# Editing a minibinder against a rhodanese-like protein

The target is a rhodanese-like domain-containing protein from Lactobacillales.

Target sequence: MKDEKANKDMVLVSTRSKKEYMGNISGYNYIKNTGEVKGAVYGKISKTSGDVAYLTNDDKTMKNPAEELKYWKDHGITPDKEVVFYCGTGWRATAAFFLAKEEGYNNVKIYDGGWYDWDKSHQKDPEKYPVQKGTPGTSSYKVYAGNEASR

Starting binder sequence: SSLSKVFYREMMRLLYEVQDIRKEAQKNGEDPEEVREKIEKLVEEVLPKNFSDPEEAKLLLRKFAPPPD

Here is the predicted structure of the unmutated complex.
């Protein structure tokens, strides 16, 4: 019973690039499989695995975060929830974590394993660790949770 | 303690410094263990001086080392 309210009060936010989020690339040469944690919201943080380009100017100074925060609120990434950030291995998620803390999000966490560990778990048990590809709400969206693991 | 503006700016600067270390290590084929030590040293050098509660930040930044294979 409490699980429904806890699930309703939590959002998992991917800080991976759009290409990674949609499952087009893994973003890292040591991560073979593509895809995304099922149910993660695209966080609009990075353009590649090596940047946090939506948070910084070209000279790597901090952007005014107003556009990012508007995107977050429009997409259910709001201060009243437990907000859990992740990326491939942790670097990009840390940037998002500290932006959220500075902006008054009081319940923020990082999923340490990221896509790297989720993918490994998915390959062993795709039903318990489901994966998605494509863009949620469109015909490109696909979930891998049963007999067929994502590659 | 984790909400100070000075701490937040130092964390973002650290993130970019770590990124530069990783980019250079990838280009040079550096030993992942040595890269991890560089990053940990950098984090320890900055955080204790400027951070009233360093444990959370240290744990987070240690994730930046390239994973071993």
């Amino acid at each position: 019973m409490k699980d429904e309210k806890a699930n309703k009060d939590m959002v998992l936010v991917s800080t991976r690039s759009k290409k990674e989020y949609m499952g087009n690339i893994s973003g890292y040469n040591y991560i073979k499989n593509t895809g995304e944690v099922k149910g993660a919201v695209y966080g609009k943080i990075s353009k590649t695995s090596g940047d946090v380009a939506y948070l910084t100017n070209d000279d790597k100074t901090m952007k005014n975060p107003a556009e990012e925060l508007k995107y977050w609120k429009d997409h259910g990434i709001t201060p009243d929830k437990e907000v859990v950030f992740y990326c491939g291995t942790g670097w990009r998620a840390t940037a998002a974590f500290f932006l959220a803390k500075e902006e008054g999000y009081n319940n923020v966490k990082i999923y340490d394993g990221g896509w790297y560990d989720w993918d490994k778990s998915h390959q062993k048990d795709p039903e318990k660790y489901p994966v998605q590809k494509g863009t949620p709400g469109t015909s490109s969206y696909k979930v891998y949770a049963g007999n067929e693991a994502s590659r | 303690s984790s909400l100070s503006k000075v701490f937040y700016r130092e964390m973002m600067r650290l993130l970019y410094e770590v990124q530069d270390i990783r980019k250079e290590a990838q280009k040079n084929g550096e030993d992942p263990e040595e890269v991890r030590e560089k990053i940990e040293k950098l984090v320890e050098e900055v955080l204790p001086k400027n951070f009233s509660d360093p444990e959370e930040a240290k744990l987070l930044l240690r994730k930046f080392a390239p994973p071993p294979d």

All structures and binding effects here are computed predictions, and none has been measured in an experiment.

## M11E + Y16Q + Q19V

Problem: What does M11E + Y16Q + Q19V do to predicted affinity?

Solution: It lowers it relative to the starting design, the first baseline, and no reliable pose emerges. On the binder's first helix, Met11 lies against target Phe98, Tyr16 against target Thr56 and Lys60, and Gln19 against target Trp91 while hydrogen bonding to the Gly50 backbone. Charge beside an aromatic ring or the loss of that bond could each be costly.

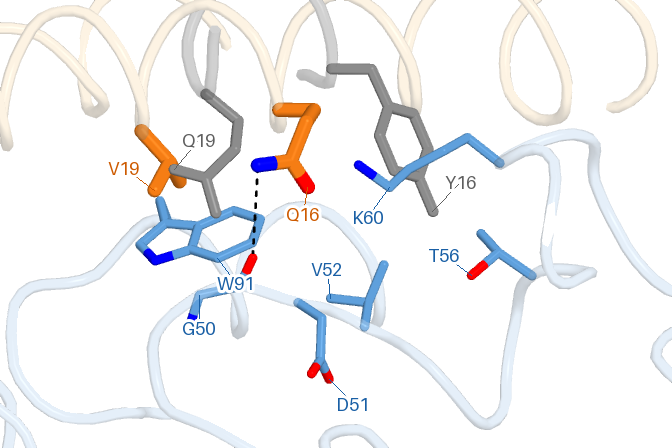
Y16Q and Q19V near target Gly50, Thr56, Lys60 and Trp91, with old side chains gray, new ones orange and target residues blue. Throughout, dashed lines are the polar contacts of just the one model drawn; the text follows the consensus of the predictions, so the two can differ.

## K5R + Q19R + R22I

Problem: Is predicted binding preserved in K5R + Q19R + R22I?

Solution: Yes, essentially preserved, and the baseline stays. Binder Arg19 keeps the hydrogen bond to target Gly50 and the packing on Trp91, despite nearing the like charge of target Lys60. A long polar side chain seems to fit here. Binder positions 5 and 22 hardly reach the target in either form.

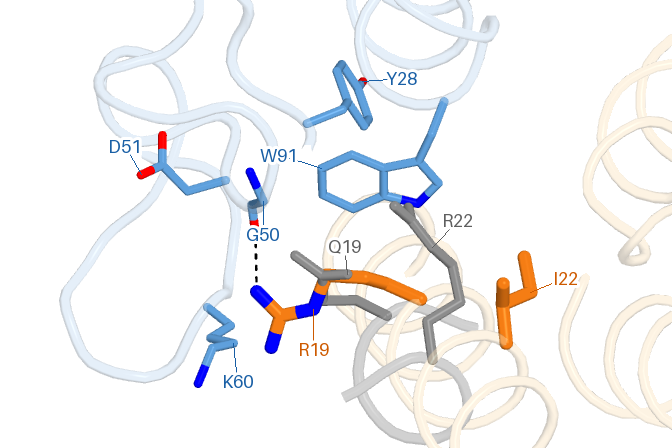
Q19R and R22I near target Gly50, Lys60 and Trp91.

## M12H + V18R + L60I

Problem: If M12H + V18R + L60I were made, would modelled binding suffer?

Solution: Yes, and the mutant's placement is uncertain. In the baseline, binder Met12 rests on target Met62 and Ala95, while Leu60, on the third helix, meets target Phe97, Phe98 and Ile110. Polar histidine and differently branched isoleucine may fit these nonpolar surfaces poorly. Binder Val18 only grazes target Trp91.

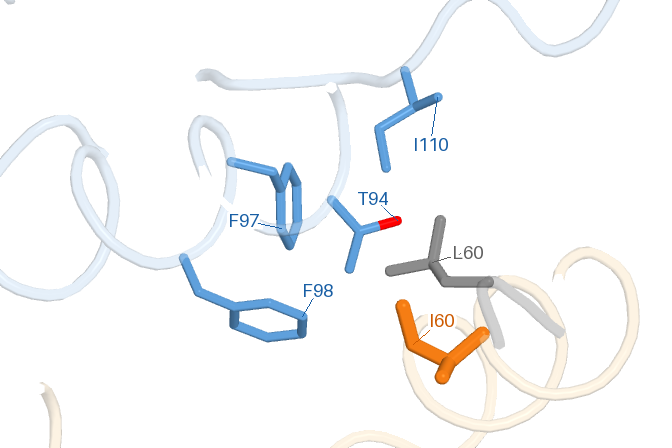
L60I near target Thr94, Phe97, Phe98 and Ile110.

## F7Y + L15S + K23N

Problem: Does F7Y + L15S + K23N improve or worsen predicted binding?

Solution: It worsens it, leaving no trustworthy pose. Binder Leu15 normally covers target Trp91, Thr94 and Ala95, which small, polar serine probably cannot do. That makes L15S the likeliest cause, since binder Phe7 has no lasting contact and Lys23 merely sits near the like-charged target Lys60.

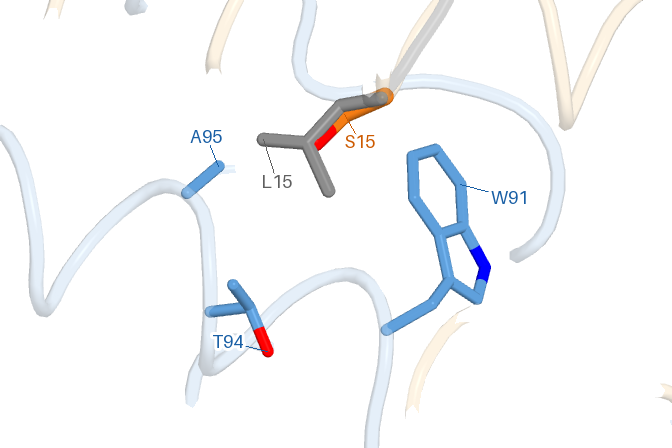
L15S near target Trp91, Thr94 and Ala95.

## S2T + M11A + V18T

Problem: How does S2T + M11A + V18T affect computed affinity?

Solution: It leaves it about unchanged, so the baseline stands. Binder Ala11 still reaches target Phe98, suggesting that a small nonpolar group suffices, although binder Met12 loses touch with target Met62. Binder position 2 stays off the interface, and Thr18 brushes target Trp91 as valine does.

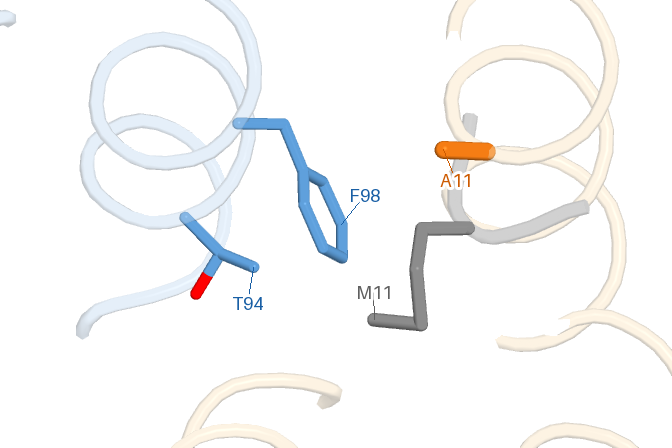
M11A near target Thr94 and Phe98.

## K5R + P68R

Problem: Does predicted binding hold up in K5R + P68R?

Solution: It holds and improves greatly, making this mutant the baseline. Neither arginine contacts the target steadily, so direct contacts do not explain the gain. The pose shifts, bringing binder Tyr8 against target Glu103, Arg9 against target Thr61 and Met11 against target Leu99. K5R also appeared in a neutral mutant, but its different partners there prevent assigning credit.

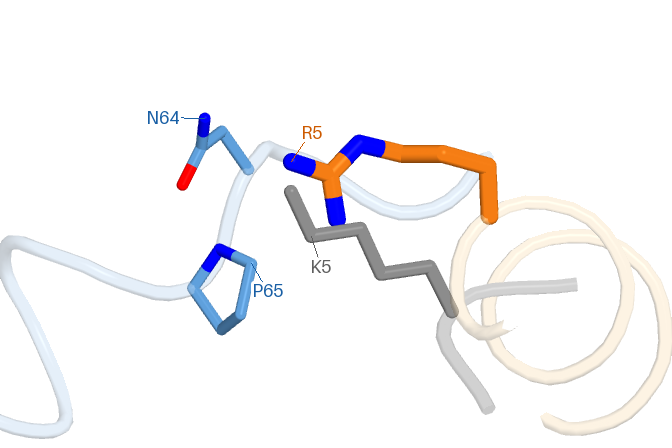
K5R near target Asn64 and Pro65, with the old binder laid onto the new pose.

## Y8W + R13K

Problem: Would Y8W + R13K cost any predicted binding?

Solution: Yes, binding would suffer. Binder Tyr8 hydrogen bonds to target Glu103 and packs on Pro65. Tryptophan loses both while gaining target Phe98, and binder Ser52 loses its hydrogen bonds to target Glu102. Binder Lys13 adds a backbone bond with target Lys60, apparently too little to offset what may be a poorer fit of the larger ring.

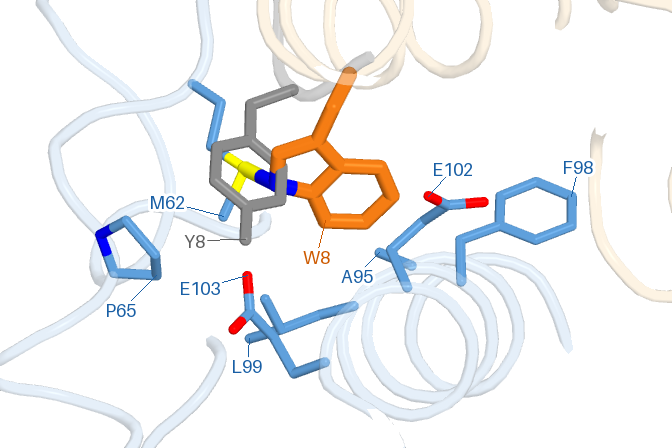
Y8W near target Met62, Pro65, Phe98, Leu99, Glu102 and Glu103.

## R22D + A57E

Problem: Is R22D + A57E better or worse for modelled binding?

Solution: Much worse, with no dependable pose. Binder Ala57, on the third helix, sits against target Phe98, where a larger, charged glutamate would plausibly be crowded and cut off from water. Binder Arg22 has no stable target contact, but reversing its charge may also contribute.

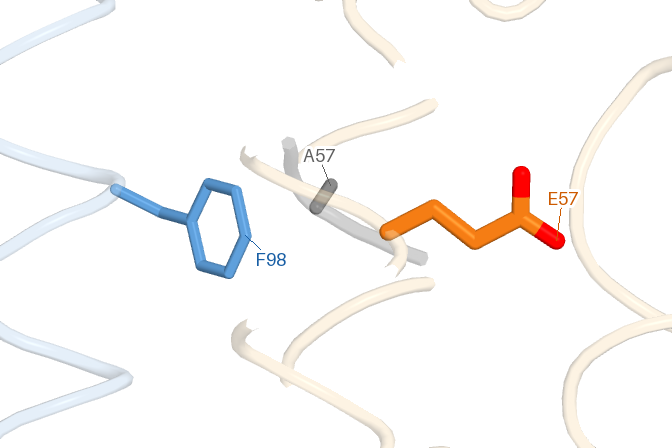
A57E beside target Phe98.

## M12Y + P67Y

Problem: What happens to predicted affinity with M12Y + P67Y?

Solution: It falls. Binder Tyr12 keeps methionine's contacts with target Leu55, Thr56, Met62 and Ala95, and adds a hydrogen bond to the Ala95 backbone. Binder Met11 loses target Leu99, and position 67, in the tail, has no steady contact before or after. The contacts give no clear reason for the drop.

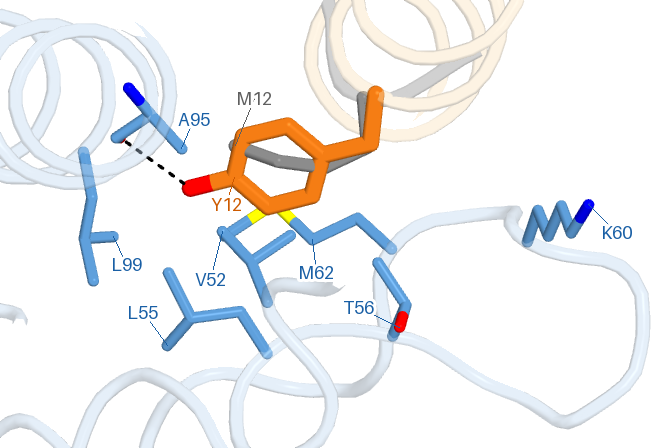
M12Y near target Leu55, Thr56, Met62 and Ala95.

## S4R + Y16M + K49D

Problem: Does S4R + Y16M + K49D retain predicted binding?

Solution: Yes, and improves it by a large margin, so this becomes the baseline. Binder Ser4 had no steady contact, whereas Arg4 hydrogen bonds to target Asn106 and the backbones of Lys101 and Tyr105. Binder Met16 gives up tyrosine's hydrogen bond to target Val52 but packs on Val52, Met62 and Trp91. Binder Asp49 stays off the interface.

The pose shifts too: binder Arg5 forms a salt bridge with target Glu103, and Tyr8 leaves that residue and gains target Phe98. Arginine's reach and methionine's flexible, nonpolar chain may both help, though neither edit is tested alone.

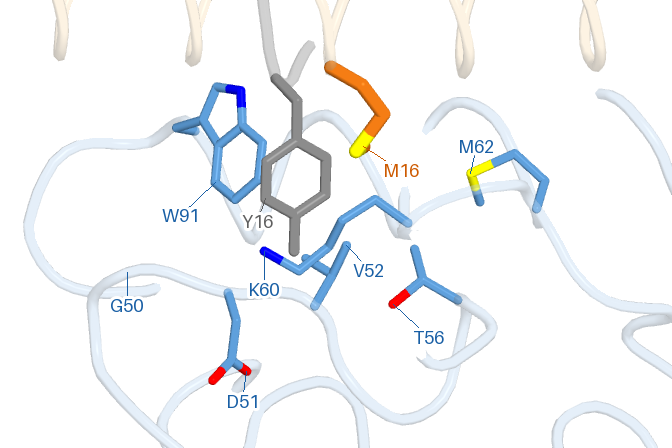
Y16M near target Val52, Lys60, Met62 and Trp91.

## Q19V + K23S + L60Y

Problem: With Q19V + K23S + L60Y, would computed binding suffer?

Solution: Yes, severely. Binder Leu60 nestles among target Thr94, Phe97, Phe98 and Ile110, but tyrosine only skims Lys101, suggesting that it is too bulky for the site. Binder Ser23 loses lysine's hydrogen bond to the target Gly50 backbone, while Val19 still touches target Trp91.

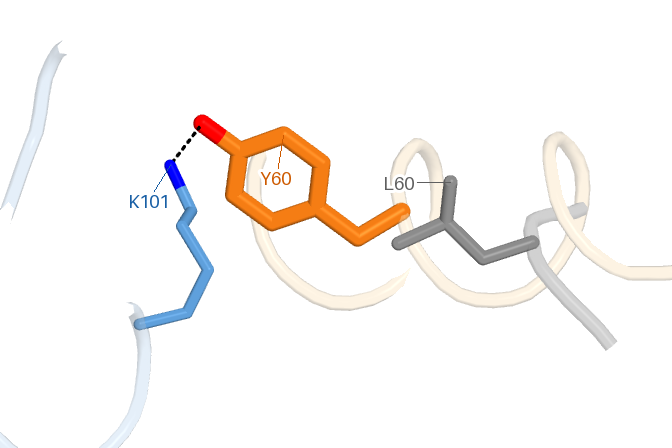
L60Y near target Lys101, with the old binder laid onto the new pose.

## M12Y + R62K

Problem: Does M12Y + R62K strengthen or weaken predicted binding?

Solution: It weakens it. Binder Tyr12 gains target Leu55 and a hydrogen bond to Thr56 but loses Phe98. Binder Leu60 also loses that ring, and Glu56 loses its salt bridge to target Lys101. Binder position 62 makes no steady contact either way. Both M12Y mutants fare worse, hinting that flexible methionine fits better.

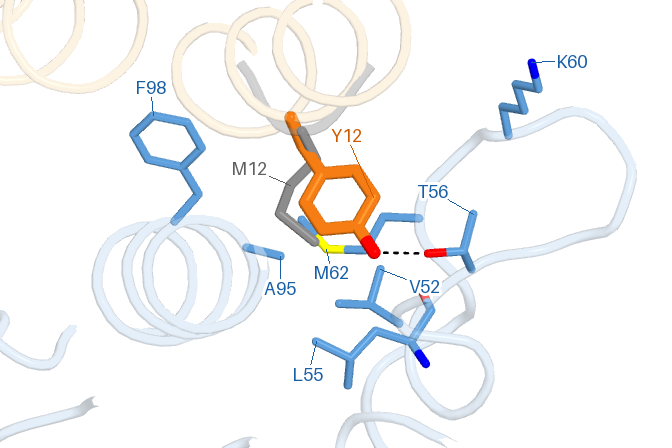
M12Y near target Leu55, Thr56, Met62, Ala95 and Phe98.

## Y8E + R9Q + L60M

Problem: What is the predicted effect of Y8E + R9Q + L60M on affinity?

Solution: Affinity drops. Binder Glu8 loses tyrosine's contact with target Phe98 and sits near the like charge of Glu103. Binder Gln9 keeps a hydrogen bond to the target Met62 backbone but loses arginine's salt bridge to Glu102, and binder Met60 loses target Thr94. The pose shifts, plausibly because the first helix now matches this acidic patch less well.

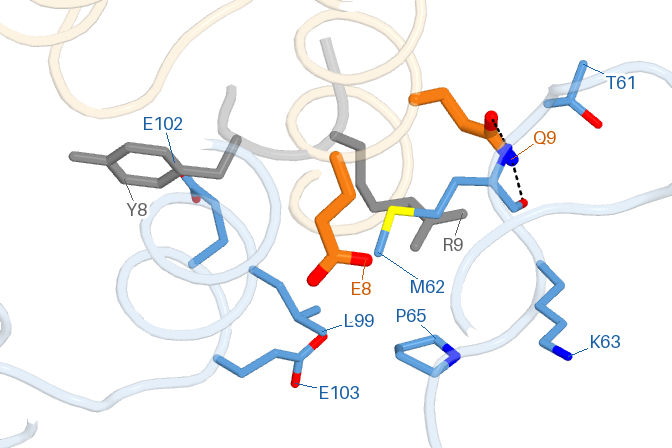
Y8E and R9Q near target Met62, Leu99, Glu102 and Glu103.

## R62K + P67Y

Problem: Is modelled binding maintained in R62K + P67Y?

Solution: No, it is sharply reduced. Neither binder position steadily touches the target, before or after. Binder Arg9 loses its hydrogen bond to target Met62, while Gln19 gains one to target Gly50. These changes do not account for so large a loss.

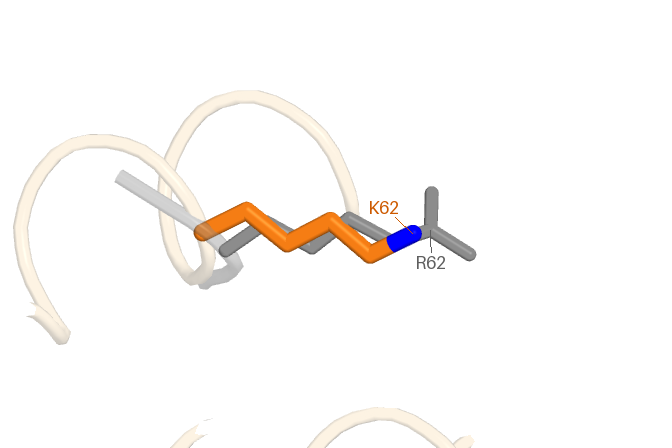
R62K, with no target residue close enough to be drawn.

## E34D + P67Y

Problem: Would E34D + P67Y harm predicted binding?

Solution: Yes, it would. Binder position 34, on the second helix, and position 67 both lack steady target contacts, though binder Glu56 loses its salt bridge to target Lys101. Every mutant carrying P67Y fares worse, so proline's rigidity may help shape the tail, but the contacts cannot establish this.

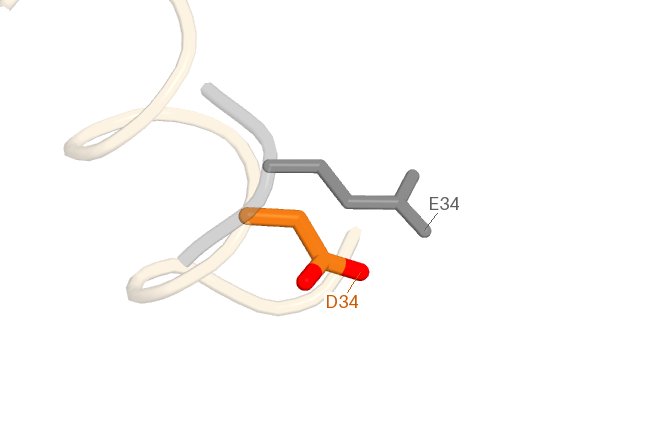
E34D, with no target residue near enough to be drawn.

## R22D + K63H

Problem: Does R22D + K63H help or hurt computed binding?

Solution: It hurts it badly, and the pose cannot be trusted. Binder Lys63 forms a salt bridge with target Asp112, which shorter, mostly neutral histidine is unlikely to preserve. Binder Arg22 only grazes target Trp91, yet both R22D mutants lose heavily, so either edit could be responsible.

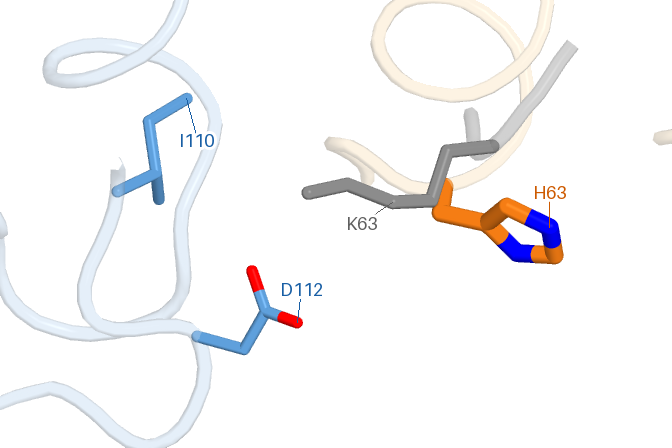
K63H near target Ile110 and Asp112.

## Y8F + Q19L + L61F

Problem: Which way does Y8F + Q19L + L61F move predicted affinity?

Solution: Steeply down, with no reliable placement. Binder Tyr8 lies against target Phe98, Lys101 and Glu102, Gln19 rests on target Trp91, and Leu61 just reaches target Phe98. Removing polar groups at positions 8 and 19 may suit these partly polar surroundings poorly, or Phe61 may crowd its neighbours.

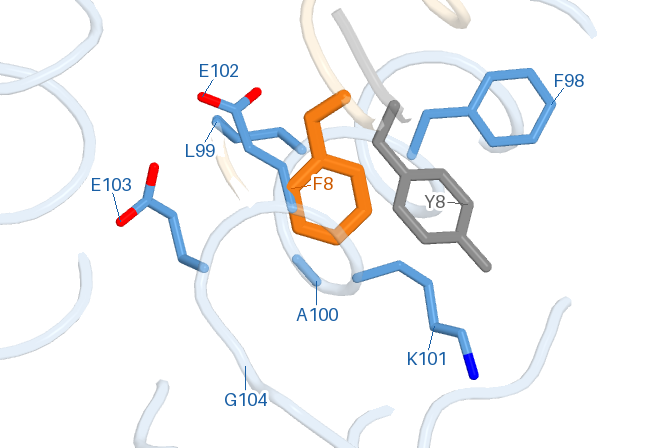
Y8F near target Phe98, Lys101 and Glu102, with the mutant laid onto the earlier design's pose.

## R4L + M11L + M16Q

Problem: Is predicted binding preserved in R4L + M11L + M16Q?

Solution: No, it is greatly reduced. Binder Leu4 touches target Glu102 but cannot make arginine's hydrogen bonds. Polar Gln16 only brushes the target Val52, Met62 and Trp91 surface that methionine covers, and binder Arg9 loses its salt bridge to target Glu102. Binder Leu11 keeps target Phe98, so positions 4 and 16 are the likelier causes.

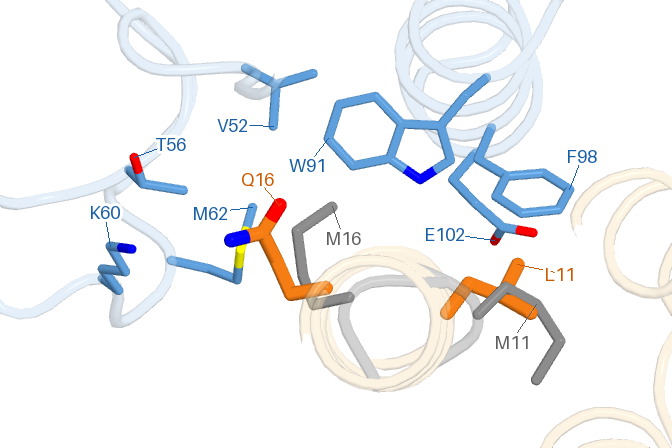
M16Q and M11L near target Val52, Met62, Trp91 and Phe98.

## M11Q + E56D + L60V

Problem: If M11Q + E56D + L60V were made, would modelled binding suffer?

Solution: Yes, heavily, and no convincing pose remains. Binder Gln11 would put a polar group by target Phe98. Shorter Asp56 may miss glutamate's salt bridge to target Lys101, and Val60 may underfill leucine's site among target Phe97, Phe98 and Ile110. Their effects cannot be separated.

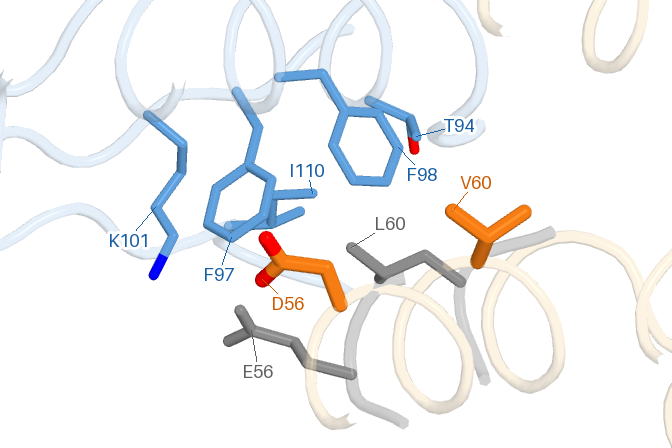
L60V and E56D near target Phe97, Phe98, Lys101 and Ile110.

## The resulting design

The best design carries K5R + P68R and S4R + Y16M + K49D. It is predicted to bind far better than the starting design, and its interface is modelled with confidence.

Final binder sequence: SSLRRVFYREMMRLLMEVQDIRKEAQKNGEDPEEVREKIEKLVEEVLPDNFSDPEEAKLLLRKFAPPRD

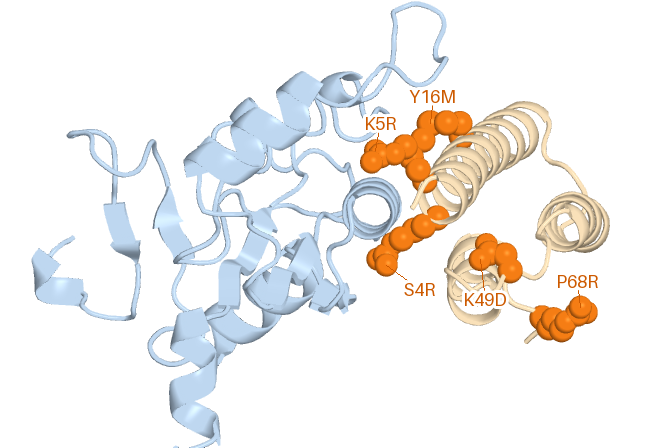
The whole final complex, with the target pale blue, the binder pale orange and side chains that differ from the start as orange spheres.

## What this target wants from a binder

The predictions favor a nonpolar core from the binder's first and third helices, laid over target Trp91, Thr94, Ala95, Phe97 and Phe98. Binder Met12, Leu15, Leu60 and Phe64 supply it, with Met16 extending to target Val52 and Met62. Tyr8 and small Ala57 flank target Phe98. Position 11 tolerated alanine in place of methionine, and position 19 tolerated arginine in place of glutamine, both in the starting design.

Around that core, they favor long, charged side chains. Binder Arg4 hydrogen bonds to target Lys101, Tyr105 and Asn106, and Lys23 to target Gly50. Binder Arg5 and Arg9 face the target's acidic Glu102 and Glu103 patch, Glu56 pairs with target Lys101, and Lys63 with target Asp112.

The predictions argue against polar replacements at binder positions 11, 12, 15, 16 and 57, nonpolar ones at 4 and 19, and the substitutes tried for Tyr8 and Leu60. R22D, R62K and P67Y also recur in weaker mutants despite making little or no known contact. Every mutant combines edits, so these position-by-position preferences remain inferences.